Side-chain changes in a minibinder against a TetR family regulator

The site on this target, a TetR family transcriptional regulator C-terminal domain-containing protein from Mycobacteriaceae, mixes oily and charged chemistry. Leucine, methionine and aromatic side chains lie on helices alongside glutamate, histidine and arginine, so a binder must cover nonpolar surface without stranding polar groups away from water.

Target sequence: MHHADSWAGLKRWSEQVVESHRVLDGPFACPLGSMAAELKNDPAYLPHLDAAFRRWEEPLARGLEVMRERGQLTRQSDPDRLAQSIVAAVQGGLMMAQIHDDGTVFEDAVENALLSLRRRATPRRRTVAAKS

Starting binder, 77 residues: MEEEELEKAGREFVKFLRKAAYSSPNGSLSKDEIVELLRNFAKQSGDVFSDYIKDLDEKEQLILTLEFIIEGADDIF

All structures and binding outcomes here are computed predictions, not measurements. Each mutant is built on the working design, the best so far, and its changes, always in the binder, are dropped unless stated otherwise.

The first mutant combines L29Q, S30E, L66H and I69V. In a binder loop, Leu29's backbone hydrogen-bonds to target Ser34 and Ser30 grazes Glu38. On helix 4, Leu66 lies against target Met35, His48 and Leu49, and Ile69 against Leu32. Predicted binding is sharply reduced, with no reliable placement of the binder. Polar histidine in an oily patch is one possible cause.

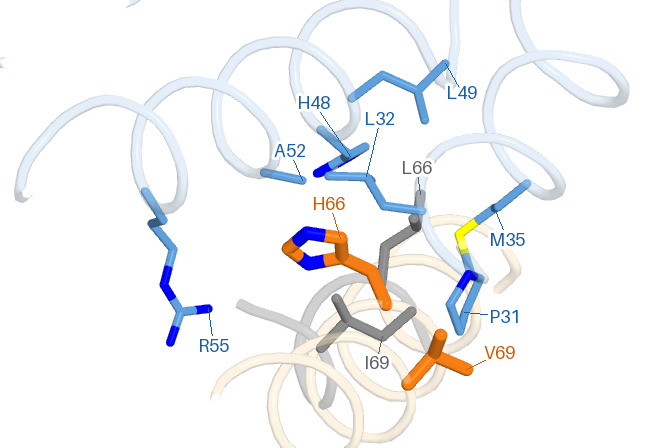
L66H and I69V near target Leu32, Met35 and His48, with old side chains gray, new ones orange and target residues blue. Dashes in these pictures mark polar contacts in a single prediction; only those that persist from model to model count as bonds in the text.

Next come I63R and D75K on helix 4. Ile63 rests on target Tyr45 and His48, while Asp75 has no lasting partner. The modelled interaction gets much weaker and the pose becomes uncertain, perhaps because arginine replaces a compact nonpolar contact.

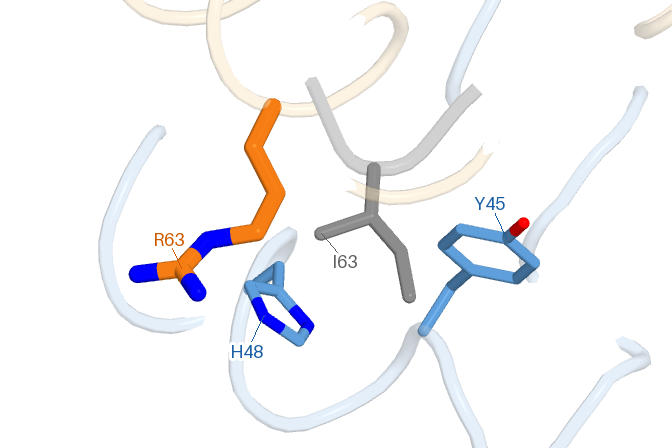
I63R beside target Tyr45 and His48.

A21F enlarges a helix 1 residue that skims target Ala29 and Pro31, and L66Q replaces the leucine against target Met35. Predicted affinity decreases steeply. No dependable complex emerges, though the cost of burying an amide is a plausible reason.

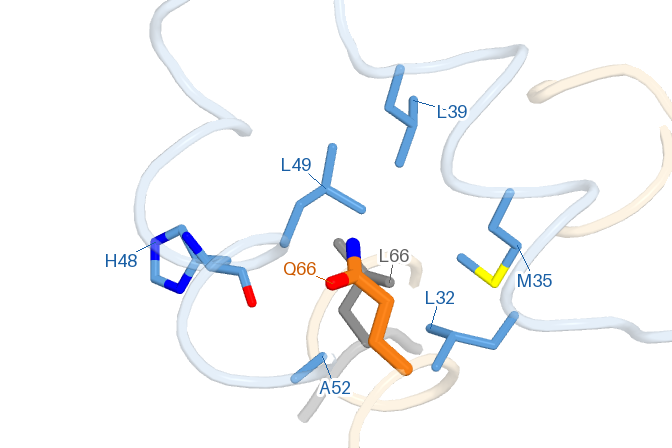
L66Q among target Met35, His48 and Leu49.

A21Y, I63F and L66F put rings at those positions, facing target Pro31, Tyr45 and Met35 respectively, while I76V shortens a side chain touching target Val17 and Trp56. Predicted binding is reduced. All three rings find contacts, but Val76 loses its packing and binder Lys59 and Leu62 leave target Ala44 and Leu39. The bulk may displace helix 4.

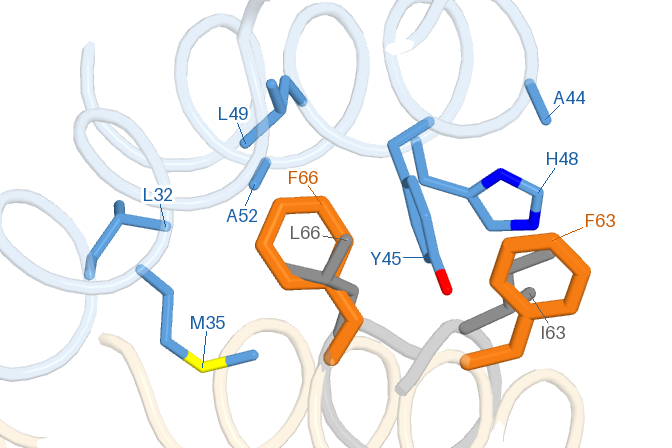
L66F and I63F with target Met35, Tyr45 and His48.

K59A trims a helix 4 lysine lying on target Ala44 and Tyr45, and I70L reshapes the contact with target Ala51, Ala52 and Arg55. The modelled interaction weakens greatly. Without a trustworthy pose, the two effects cannot be explained or separated.

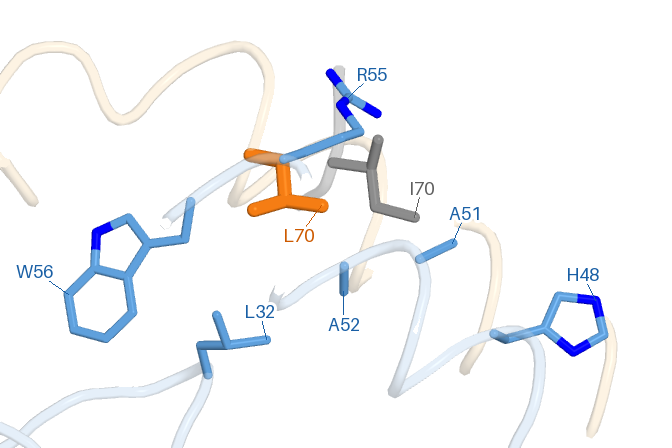
I70L near target Ala51, Ala52 and Arg55.

I63V shrinks the residue on target Tyr45 and His48, and E67A removes a glutamate that brushes His48. Predicted affinity decreases. Val63 keeps His48 but no longer reaches Tyr45, suggesting that isoleucine's extra carbon is useful.

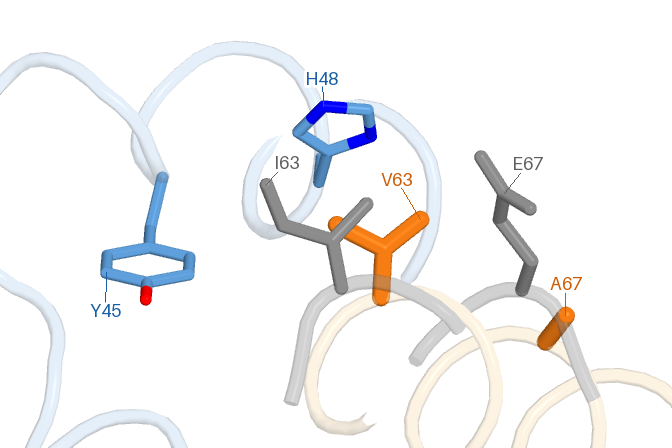
I63V and E67A beside target Tyr45 and His48.

G27S alters a loop glycine whose backbone bonds to target Gln98, and I70Y replaces the isoleucine on target Ala51, Ala52 and Arg55. Predicted binding is essentially unchanged. Tyr70 retains Ala51 and Arg55, and binder Asp74 gains a salt bridge to Arg55, possibly offset by binder Ile76 losing its backbone bond to target Ser20.

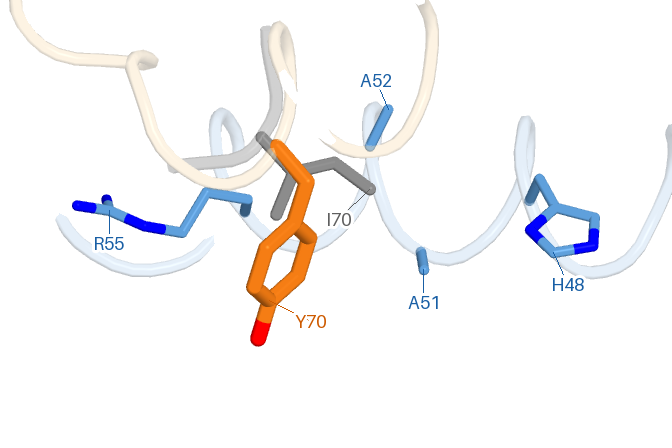
I70Y against target Ala51 and Arg55.

Another mutant carries K31D, K59Y, E67L and I76F. Lys31, on helix 2, meets target Glu38 and Leu39, while the others touch target Tyr45, His48 (lightly) and Trp56 respectively. A large decrease in predicted affinity follows, and the binding mode is unresolved. Repulsion between Asp31 and Glu38 could contribute.

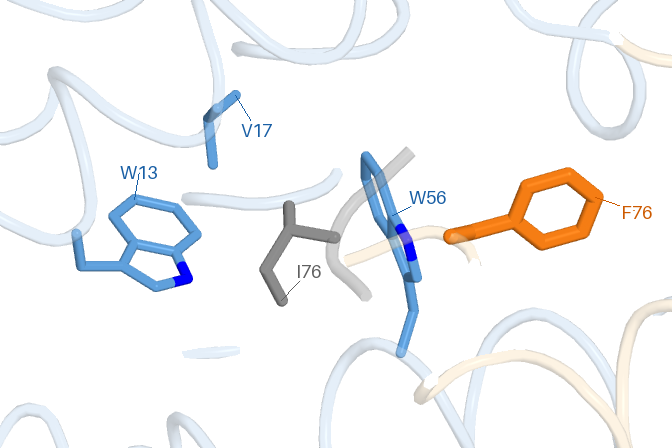
I76F laid onto the earlier design's pose, near target Trp13, Val17 and Trp56.

T65D replaces a helix 4 threonine on target Met35, and D75L an aspartate with no steady contact. The modelled interaction is far weaker, with no settled pose. A carboxylate probably pays heavily for shedding water beside methionine.

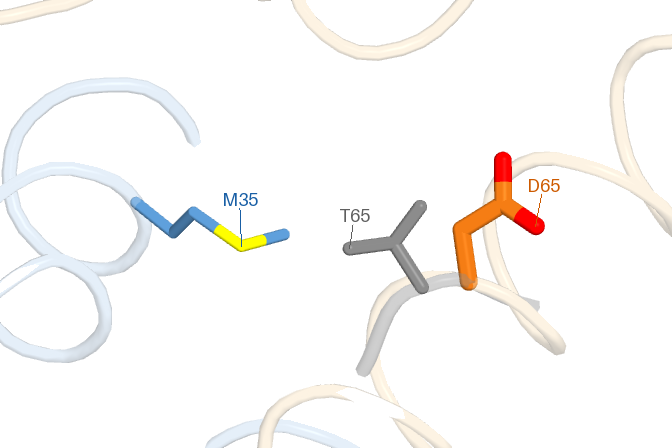
T65D next to target Met35.

A21Y is now paired with I34F. Ala21 only skims target Ala29 and Pro31, and Ile34, on helix 2, touches target Met35. Predicted binding is improved, and both changes enter the working design. Tyr21 covers target Ala29, Cys30 and Pro31, Phe34 spans target Ser34 and Met35, and binder Leu62 and Ile69 also reach Met35. Broader packing likely helps, though neither change is tested alone.

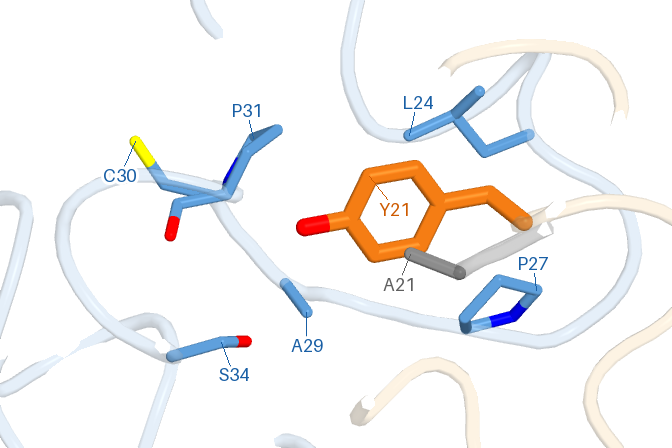
A21Y over target Ala29, Cys30 and Pro31.

I76L and F77L alter the binder's tail, where Ile76 contacts target Ser20 and Pro31, and Phe77 target Cys30, Leu32 and Trp56. Predicted affinity holds about level. The leucines keep only the backbone bond to Ser20 and the packing on Trp56, so the other contacts seem dispensable.

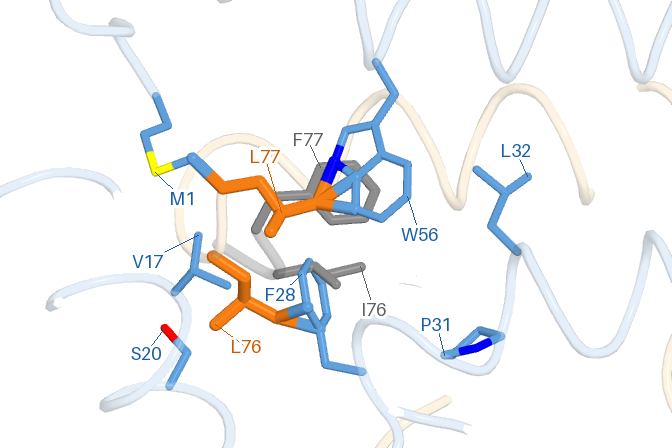
F77L and I76L near target Ser20, Pro31 and Trp56.

N26Q, K31R, L62K and L66F come together. The backbones of Asn26 and Lys31 bond to target Gln98 and Glu38, and both leucines touch target Met35, with Leu62 also on Tyr45. Predicted binding is greatly reduced, leaving no credible pose. A charge at 62 and crowding at 66 are reasonable suspects.

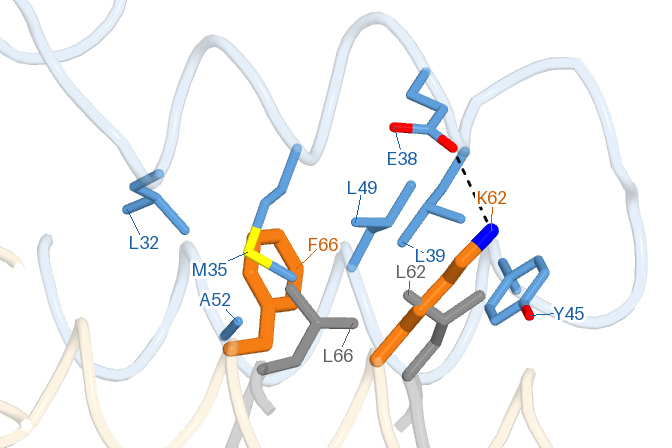
L66F and L62K among target Met35, Leu39 and Tyr45.

L29S changes a loop leucine now only grazing target Ser34 and Glu38, while L66F again replaces the leucine on target Met35, His48 and Leu49. The modelled interaction gets weaker. Phe66 adds target Leu32 and Leu39, but binder Glu71 loses a salt bridge to Arg55 and binder Ile76 its bond to Ser20. The ring may gain contacts at the expense of the helix's overall fit.

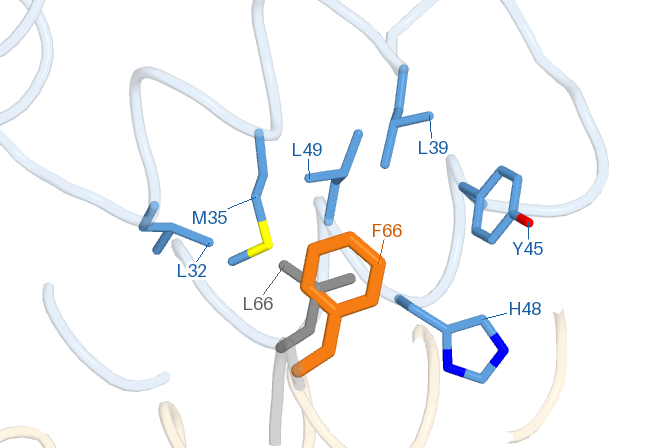
L66F surrounded by target Leu32, Met35, Leu39 and Leu49.

L29I varies the same lightly engaged leucine, and K31N shortens the lysine on target Glu38 and Leu39. Predicted affinity decreases. Asn31 adds a hydrogen bond to Glu38, but binder Leu62 and Phe77 lose some packing. Giving up a positive charge near the glutamate may outweigh the new bond.

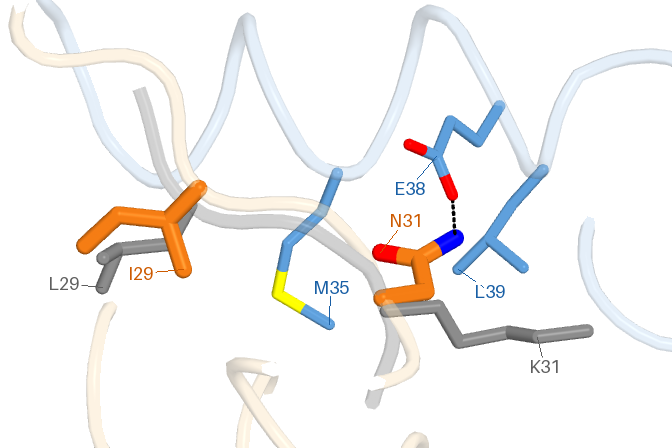
K31N and L29I near target Glu38 and Leu39.

Y21W enlarges the ring on target Ala29, Cys30 and Pro31, and F34S removes the one on target Ser34 and Met35. Predicted binding is reduced. Trp21 keeps the tyrosine's partners, but the new serine hardly reaches Met35 and binder Leu62 leaves it. Poorer coverage of that methionine is a likely cause.

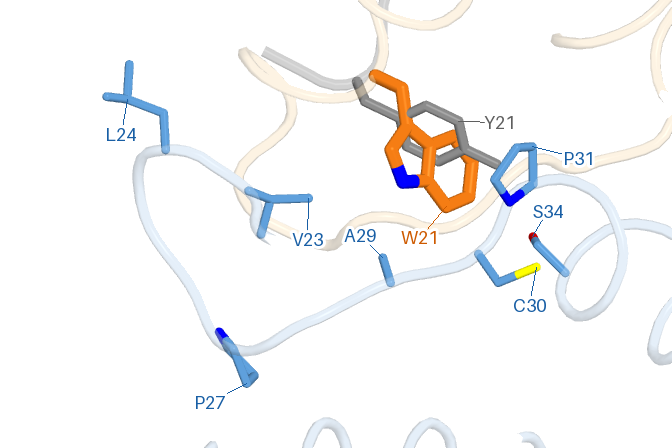
Y21W over target Ala29, Pro31 and Ser34.

K31R, T65I, I70K and F77L follow. Lys31 contacts target Glu38 and Leu39, Thr65 target Met35, Ile70 target Ala52, Arg55 and Trp56, and Phe77 target Cys30, Leu32 and Trp56. The modelled interaction gets stronger, and all four changes are kept. Arg31 forms a salt bridge with Glu38 and bonds to its backbone, Ile65 sits on Met35, Lys70 lies along Ala51, Ala52 and Arg55, and Leu77 retains Trp56. Charge pairing and an oilier partner for methionine may both help, but no single change can be credited.

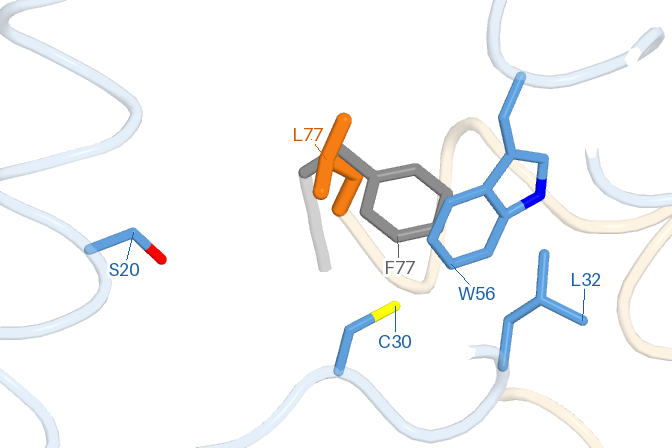
F77L near target Cys30, Leu32 and Trp56.

F34N replaces the ring on target Pro31, Ser34 and Met35, and L66M the leucine on target Met35, His48 and Leu49. Predicted binding is about the same. Asn34 still contacts Met35 and Met66 extends to target Leu39 and Tyr45, while binder Arg31 loses its salt bridge. Flexible, nonpolar methionine may fit where a rigid ring struggles.

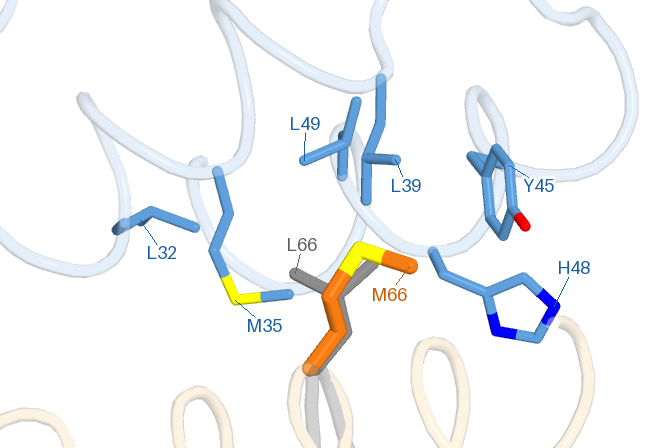
L66M among target Met35, Leu39, Tyr45 and His48.

R18A, Y21K and Y22H rework helix 1, alongside L77F. Arg18 brushes target Ser20, Tyr21 covers target Ala29 to Pro31 and bonds to Ser34, Tyr22 touches target Leu24, and Leu77 target Trp56. Predicted affinity shows no clear shift. Lys21 and His22 hydrogen-bond to the target backbone and Phe77 adds target His21 and Cys30, perhaps balancing the loss of the tyrosine's bond and the Arg31 salt bridge.

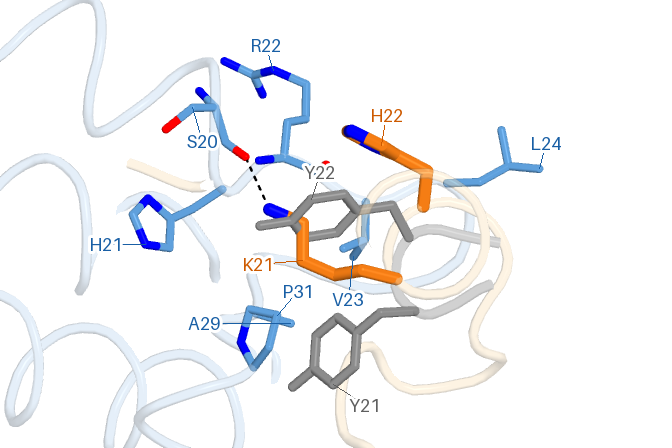
Y21K and Y22H near target Ser20, Arg22 and Leu24.

The best design overall carries A21Y, K31R, I34F, T65I, I70K and F77L. Its predicted binding is much improved over the start, and its interface is modelled with confidence.

Final sequence: MEEEELEKAGREFVKFLRKAYYSSPNGSLSRDEFVELLRNFAKQSGDVFSDYIKDLDEKEQLILILEFIKEGADDIL

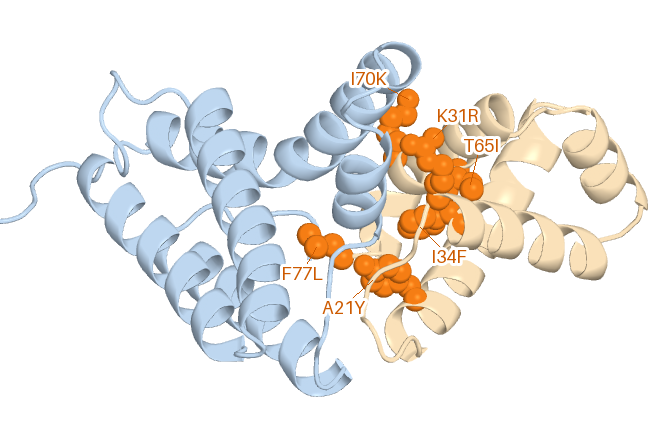
The final complex, with the target pale blue, the binder pale orange and side chains that differ from the start as orange spheres.

The predictions favor an aliphatic face on binder helix 4, with Leu62, Ile63, Ile65, Leu66 and Ile69 covering the target's patch around Leu32, Met35, Tyr45 and His48. Methionine appears acceptable at 66. They also favor binder Tyr21 and Phe34 together over target Pro31, Ser34 and Met35, although lysine at 21 and asparagine at 34 are tolerated alongside other changes. Around this core, binder Arg31, Lys59 and Asp74 pair with target Glu38, Asp42 and Arg55. Position 70 accepts varied large side chains, and 77 takes leucine or phenylalanine against target Trp56.

Because every mutant combines changes, the cautions are inferences. The predictions disfavor charges at binder positions 62, 63 and 65, a smaller or aromatic residue at 63, polar or aromatic residues at 66, and loss of the positive side chains at 31 and 59.